An antibody Fv against an HTH cro/C1-type domain-containing protein

Target sequence: MKNDLKVRRARHELTQSDLAEAVDVSRQTISAIEAGRYNPSLELAFHLAEYFDCSIEDIFEPPLTKEESQS

Starting Fv: VH: EVQLQQSGPELVKPGASVKISCKASGYTFTKHIMNWVKQSHGKNLEWIGLIDPRFDKARYNQKFKGKATLTVDKSSRTAYMELLSLTSEDSAVYYCARDGPGRIDMDVWGAGTTVTVSS VL: DIQMTQTTSSLSASLGDRVTISCRASQDIEKRLHWYQQKPDGTVNLLIFYASRLESGVPSRFSGSGSGTDYSLTISNLEQEDIATYFCQQVYGPPSTFGGGTKLEIK

Folding the sequences together gives this model.
């Protein structure tokens, strides 16, 4: 899942470890999310959005919607 | 209507300081990060830094650490930038500009404040 | 720092023309690029955010494209009000940096 997490973290001068501590996950989890290798749980996505005072969709690119594929 | 009203032009001597204001209206002040931008000679734009008004917390471009100080007054919905130890290289137009909602951009800009440093 | 280069510093075109303004980043910025218009009176407007998304209230004759290091702003059907200097900005990594600007004049 494409996301803006690395950019937002860097803008606040946070390391991956700093952000991981703030949202109570491992640094490896933050690294994997930033790389797009791991999709966060809905709960983690909300914690990240709350931390940056934005919506989940401001950080994570929404997946392709199914209704647009039905012709 | 969202507006950022900046203080008027400043003519100052080298070595002095100046404090520029940026008063926000038409939106919830604490919901948007405030940026400051320098424009030299009507051309080159440089990002100075930002301040998060919820926490009164500033981040700076390394070039401007020790030169600029960013603060906010939440009760008056005003952001401030103080420039220290002025030289002729600080003569420029200075803009405040807020982030767009949930974004990392600058969707609304002030009209700019001209600072002229002359001996 | 990430350098943003607008190799064309000024551009002259006729009303109704289609023009393209280029911006190159010194590294991949993953479409974290915005376009701004600065009018002759100094007024600055956001036109395009995240390389291709049109800001609310901006005419649809403005469009943005690109990826990686190479980005473009296209203005179709030029109007008198489009006389301005156009700047790109990267927000991929701190410090955020701007291109040198492209001044557009109507002949």
């Amino acid at each position: 899942m494409k996301n803006d997490l690395k950019v937002r973290r860097a803008r606040h001068e946070l390391t991956q470890s700093d952000l991981a501590e703030a949202v109570d996950v491992s640094r490896q989890t933050i690294s994997a999310i930033e790389a797009g290798r791991y999709n966060p749980s809905l709960e983690l996505a909300f914690h990240l959005a709350e931390y940056f005072d934005c919506s989940i969709e401001d950080i994570f690119e929404p997946p392709l919607t199914k209704e647009e594929s039905q012709s | 209507e969202v507006q950022l009203q900046q203080s008027g032009p400043e003519l100052v001597k080298p070595g002095a300081s100046v404090k520029i204001s940026c008063k926000a209206s038409g939106y919830t002040f604490t919901k948007h990060i405030m940026n400051w931008v320098k424009q030299s000679h009507g051309k080159n734009l440089e990002w100075i830094g930002l301040i998060d008004p919820r926490f009164d917390k500033a981040r700076y471009n390394q070039k401007f650490k020790g030169k600029a100080t960013l603060t906010v007054d939440k009760s008056s919905r005003t952001a401030y930038m103080e420039l220290l130890s002025l030289t002729s290289e600080d003569s420029a137009v200075y803009y405040c500009a807020r982030d767009g909602p949930g974004r990392i951009d600058m969707d609304v800009w002030g009209a700019g404040t001209t600072v002229t440093v002359s001996s | 720092d990430i350098q943003m280069t607008q190799t064309t510093s000024s551009l002259s075109a006729s009303l109704g023309d289609r023009v393209t303004i280029s911006c190159r980043a010194s590294q991949d910025i993953e479409k974290r690029l915005h376009w701004y218009q600065q009018k002759p009176d100094g007024t600055v407007n956001l036109l395009i955010f995240y390389a291709s998304r049109l800001e609310s209230g901006v005419p649809s004759r403005f469009s943005g494209s690109g990826s990686g290091t190479d980005y473009s702003l296209t203005i179709s059907n030029l109007e008198q009000e489009d006389i301005a200097t156009y700047f790109c900005q990267q927000v991929y990594g701190p410090p955020s940096t701007f291109g040198g600007g492209t001044k557009l004049e109507i002949k």

The site centres on a target helix bearing Val7, Arg8, Arg11 and His12, together with the loop residues Asp4, Glu13 and Asp53. Target Arg11 forms a salt bridge with heavy-chain Asp99, a hydrogen bond with Asn35, and packing contacts with Leu50 and Ile104. Residues are numbered sequentially along each chain, without an antibody numbering scheme.

All structures and effects on binding described here are computed, not measured. Each mutant is built from and compared with the reference, the best design up to that point.

The heavy-chain Arg59→His mutant has a higher predicted affinity than the starting Fv. In CDR-H2, arginine forms a salt bridge with target Glu13 and a hydrogen bond to the backbone of target His12. Histidine keeps the backbone bond, hydrogen-bonds to Glu13 and adds packing against His12, so the fit of its compact ring may outweigh the lost charge pair. The mutant becomes the reference.

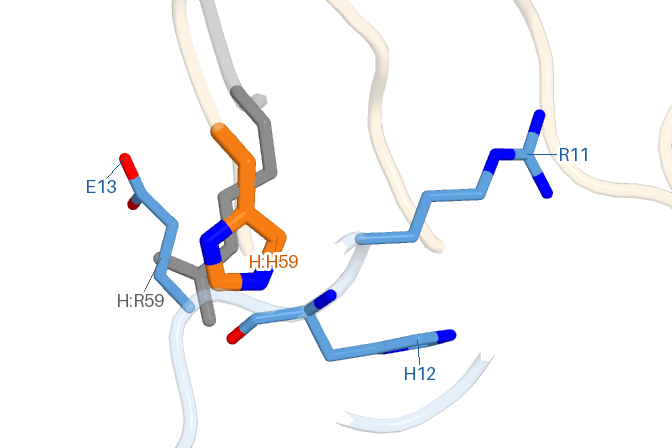
Heavy-chain Arg59→His beside target Arg11, His12 and Glu13, with the old side chain gray, the new one orange and the target blue. The close-ups each come from a single predicted structure, whose polar contacts are dashed; a bond that most other predictions lack is treated as absent in the text.

Heavy-chain His59→Arg/Gly102→Asp/Ile104→Trp is classed by prediction as strongly affinity-reducing. No reliable binding pose emerges. In the reference, the CDR-H3 backbone at Gly102 hydrogen-bonds to target Arg8, while Ile104 lies against Arg8 and Arg11. Enlarging both residues may crowd the loop, although the three mutations cannot be judged separately.

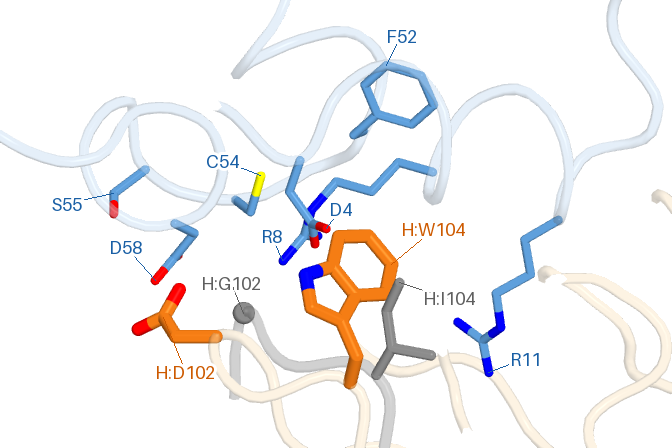
Heavy-chain Gly102→Asp and Ile104→Trp overlaid on the reference pose, near target Arg8, Arg11 and Asp58.

Following heavy-chain Gly102→Arg alone, computed affinity falls sharply. The complex again has no dependable geometry. Glycine takes little room and permits backbone conformations that other residues resist, and either property could be needed to present its backbone to target Arg8.

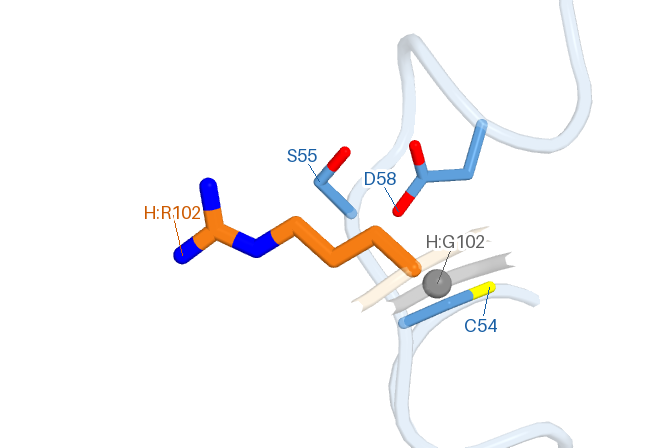
Heavy-chain Gly102→Arg overlaid on the reference pose, near target Cys54, Ser55 and Asp58.

Heavy-chain Lys31→His probably leaves the Fv binding less tightly, according to the prediction. The CDR-H1 lysine forms a salt bridge with target Asp53, which the shorter, largely neutral histidine only grazes. The hydrogen bond from heavy-chain His59 to target Glu13 also disappears. Lys31 stays.

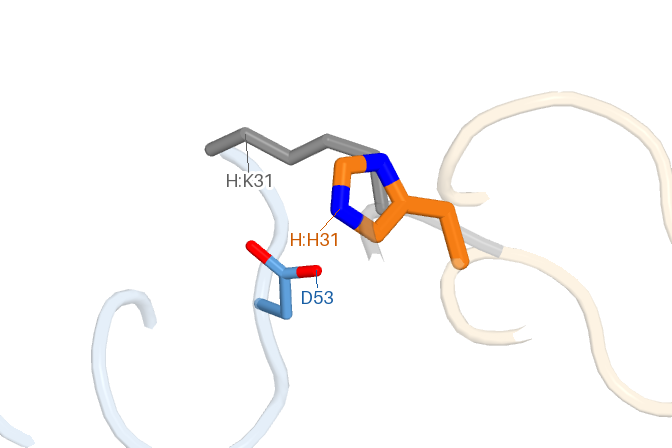
Heavy-chain Lys31→His beside target Asp53.

There is reason to expect that heavy-chain Leu50→Ile makes binding stronger. Both isomers pack against target Arg11, whose long side chain offers a hydrocarbon surface as well as a charge. Moving the branch nearer the backbone may improve the fit, but the contacts themselves do not explain the gain. Ile50 joins His59 in the reference.

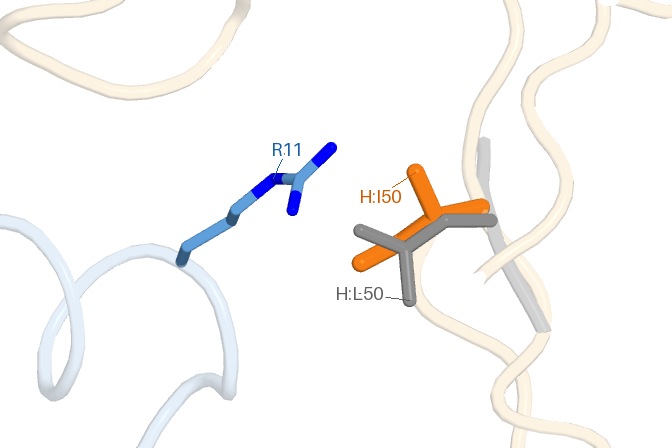
Heavy-chain Leu50→Ile beside target Arg11.

In the heavy-chain Arg54→Gly mutant, predicted binding is greatly diminished. The arginine rests against target Asp53, and without it the Fv finds no convincing pose. Glycine removes both a packing surface and a positive charge near this acidic residue, and may also loosen CDR-H2.

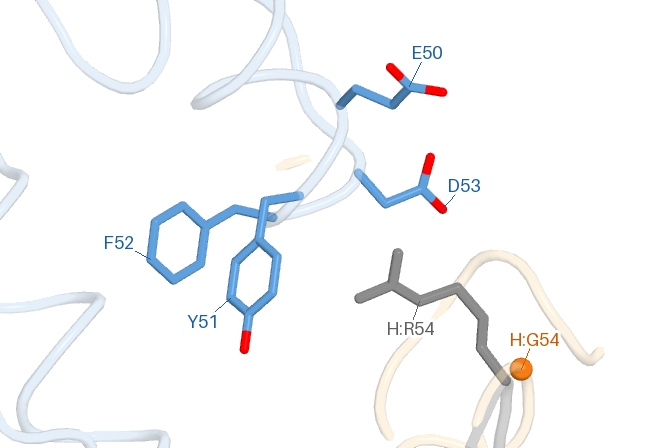
Heavy-chain Arg54→Gly overlaid on the reference pose, near target Glu50, Tyr51, Phe52 and Asp53.

The modelled affinity of heavy-chain Asn35→Ile/Asp52→Ser/Ile104→Leu is far below that of the reference. Its placement on the target is uncertain. Isoleucine cannot reproduce the side-chain hydrogen bond from Asn35 to target Arg11, and leucine reshapes the surface offered to Arg8 and Arg11. Asp52 has only a marginal contact with target His12. Disturbance around Arg11 is a plausible cause, though no single mutation can be blamed.

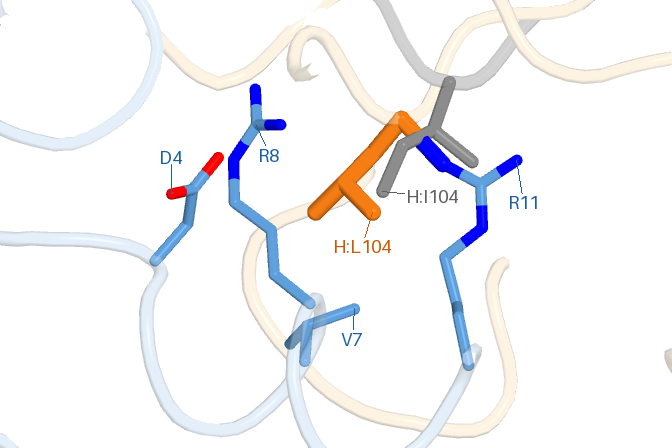
Heavy-chain Ile104→Leu beside target Asp4, Val7, Arg8 and Arg11.

Heavy-chain Ala58→Pro/His59→Arg, combined with light-chain Arg32→Asn, is classed by prediction as affinity-enhancing. Arg59 restores the salt bridge with target Glu13 and hydrogen-bonds to the His12 backbone. Position 58 makes no lasting contact as either residue, though proline could stiffen the segment. Light-chain Asn32 gives up a salt bridge with target Asp4 and merely brushes Val7. The source of the gain is unresolved, and all three mutations pass into the reference.

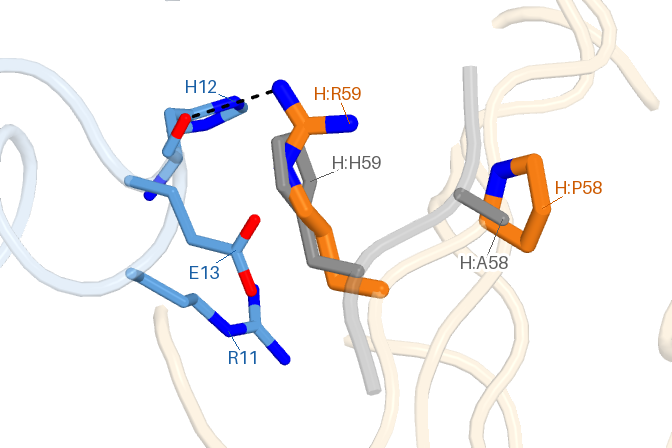
Heavy-chain Ala58→Pro and His59→Arg near target Arg11, His12 and Glu13.

With heavy-chain Ile33→His, computed affinity decreases steeply. The isoleucine makes only glancing contact with target Arg11 and His12, yet its replacement leaves the pose ill-defined. Such light contact does not account for the loss; perhaps a polar ring fits poorly among the residues surrounding Arg11.

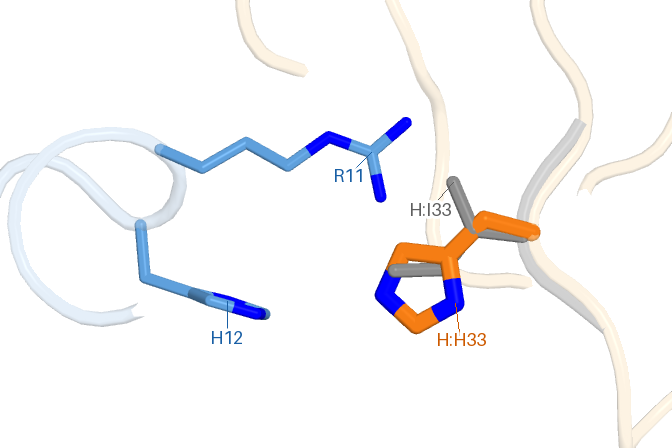
Heavy-chain Ile33→His overlaid on the reference pose, near target Arg11 and His12.

Heavy-chain Ile50→Phe/Asp52→Phe/Ile104→Val is predicted to leave the Fv binding much less tightly. No trustworthy complex results. Both isoleucines that pack against target Arg11 change, one growing and the other shrinking, while an aromatic ring replaces the acid near target His12. Hydrophobic character alone seems insufficient, although the individual effects are unknown.

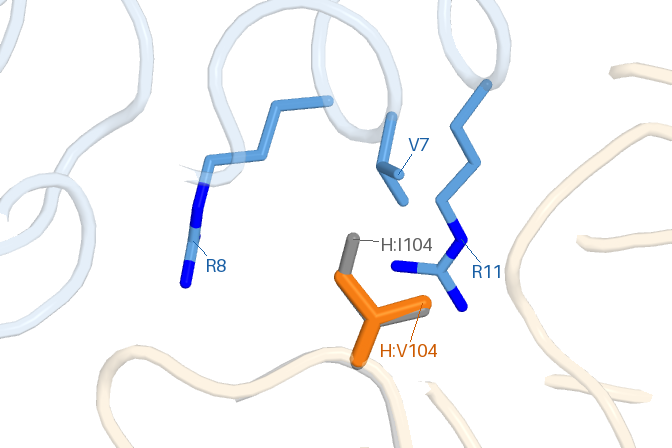
Heavy-chain Ile104→Val overlaid on the reference pose, near target Val7, Arg8 and Arg11.

Heavy-chain Ile50→Val/Arg54→Glu together with light-chain Tyr92→Arg can be expected to make binding far weaker. The pose cannot be assigned with confidence. In the reference, the CDR-L3 tyrosine hydrogen-bonds to target Lys6 and packs against Lys6 and Val7. The mutant would put a positive charge by Lys6, a negative charge by target Asp53 and a smaller side chain by Arg11, any of which could contribute.

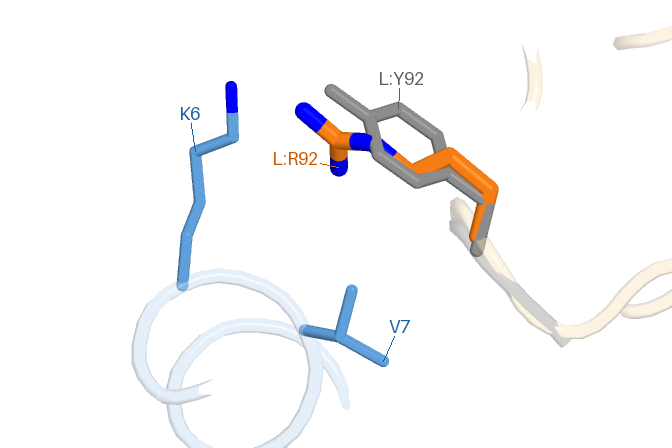
Light-chain Tyr92→Arg overlaid on the reference pose, near target Lys6 and Val7.

For the heavy-chain Lys31→Trp mutant, modelled binding is severely diminished. The salt bridge with target Asp53 gives way to a faint contact. Heavy-chain Arg59 gains packing against target His12, but neither this nor the large indole ring appears to make up for the missing charge.

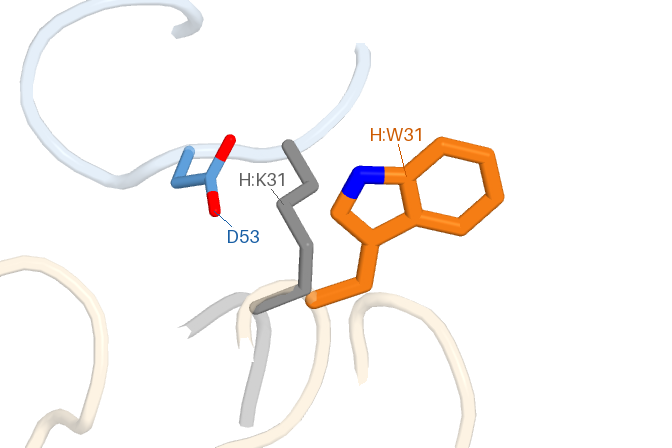
Heavy-chain Lys31→Trp beside target Asp53.

The heavy-chain Lys31→Val mutant has a much lower predicted affinity than the reference. Valine, too, scarcely reaches target Asp53. Since histidine, tryptophan and valine differ widely in shape and all lose the salt bridge, the position seems to need a positive charge on a long side chain.

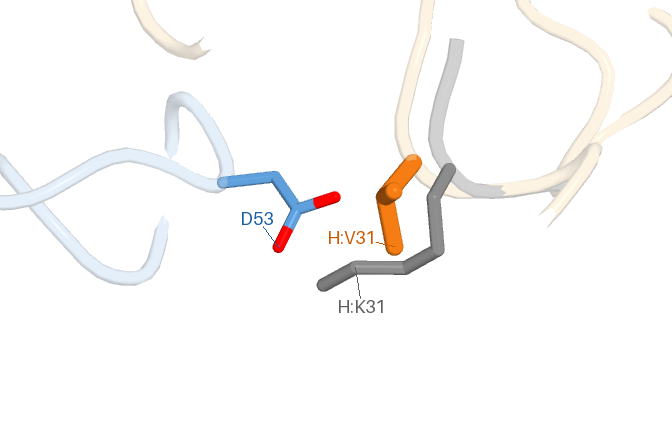
Heavy-chain Lys31→Val beside target Asp53.

Heavy-chain Ile104→Phe is computed to be strongly affinity-reducing. Although aromatic rings often stack well on arginine, exchanging the isoleucine that lies against target Arg8 and Arg11 yields no credible pose. This mutant isolates the position and suggests that it is sensitive to shape.

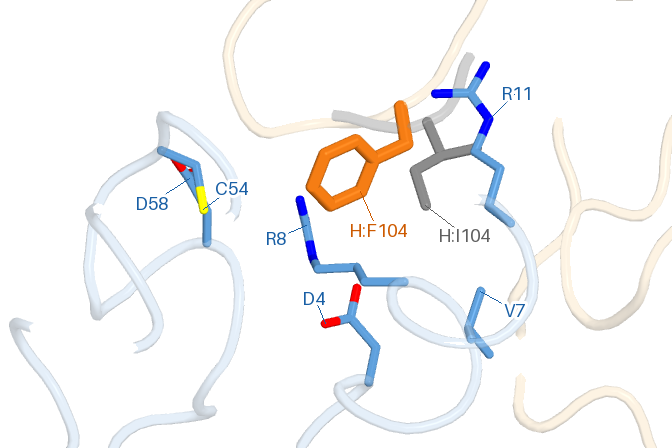
Heavy-chain Ile104→Phe overlaid on the reference pose, near target Val7, Arg8 and Arg11.

After heavy-chain Ile50→Trp/Gly102→Lys with light-chain Tyr50→His, predicted affinity drops markedly. The binding mode becomes uncertain. Tryptophan adds bulk by target Arg11, and lysine replaces the glycine whose backbone bonds to Arg8, while the light-chain tyrosine only skirts target Asp4 and Arg8. The result echoes Gly102→Arg but cannot be attributed to that position alone.

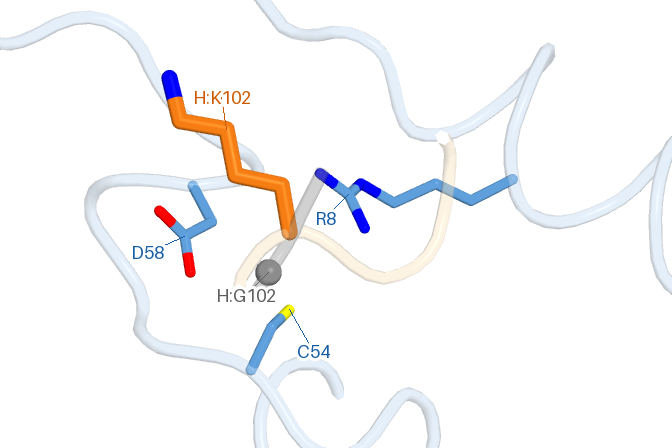
Heavy-chain Gly102→Lys beside target Arg8, Cys54 and Asp58.

Heavy-chain Arg59→Asn probably leaves modelled binding about as tight as before. Asparagine loses the salt bridge and the bond to the target His12 backbone, but hydrogen-bonds to Glu13 and packs against both residues. As with histidine, a polar contact and added packing seem able to stand in for the charge pair. The reference keeps Arg59.

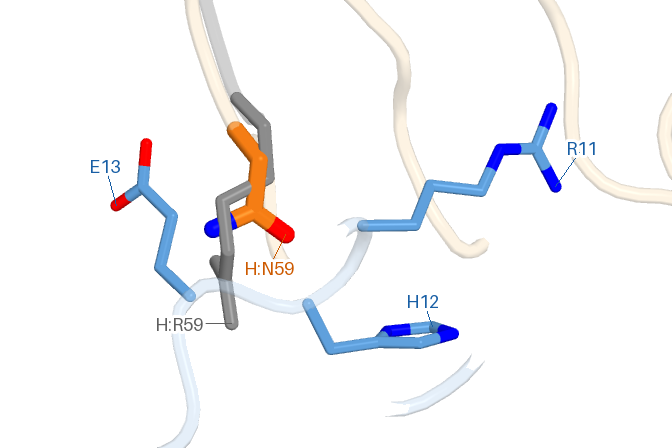
Heavy-chain Arg59→Asn beside target Arg11, His12 and Glu13.

The best design carries heavy-chain Leu50→Ile/Ala58→Pro and light-chain Arg32→Asn, with heavy-chain position 59 back at its original arginine. Its interface is modelled with confidence, and its predicted binding is far better than that of the starting Fv.

Final Fv: VH: EVQLQQSGPELVKPGASVKISCKASGYTFTKHIMNWVKQSHGKNLEWIGIIDPRFDKPRYNQKFKGKATLTVDKSSRTAYMELLSLTSEDSAVYYCARDGPGRIDMDVWGAGTTVTVSS VL: DIQMTQTTSSLSASLGDRVTISCRASQDIEKNLHWYQQKPDGTVNLLIFYASRLESGVPSRFSGSGSGTDYSLTISNLEQEDIATYFCQQVYGPPSTFGGGTKLEIK

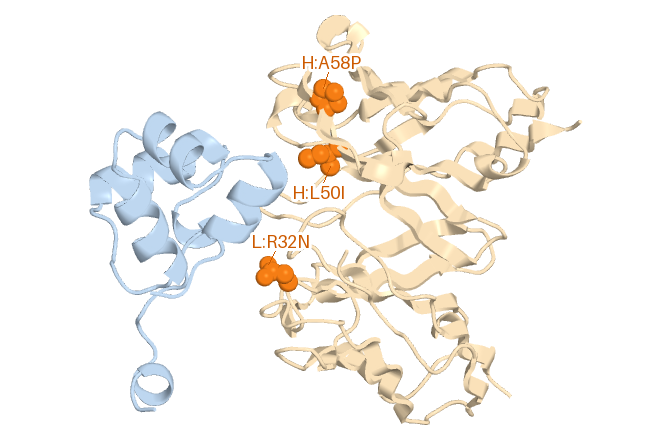
The final complex, with the target pale blue, the Fv pale orange and the side chains that differ from the start as orange spheres.

For this target, the predictions favor surrounding Arg11 with an acid at heavy-chain 99, a hydrogen-bonding amide at 35 and isoleucines at 50 and 104. They favor keeping isoleucine at heavy-chain 33 and glycine at 102, whose backbone meets target Arg8. Target Asp53 is best served by the long, basic side chains of heavy-chain Lys31 and Arg54. Heavy-chain 59 is more permissive, with arginine, histidine and asparagine all able to engage target His12 and Glu13. In the light chain, Tyr92 covers target Lys6 and Val7 and Pro94 packs against Ala10, while the salt bridge to target Asp4 appears dispensable. The changes to avoid are added bulk at heavy-chain 102 or 104, a polar ring at 33, and removal of the basic side chains facing Asp53.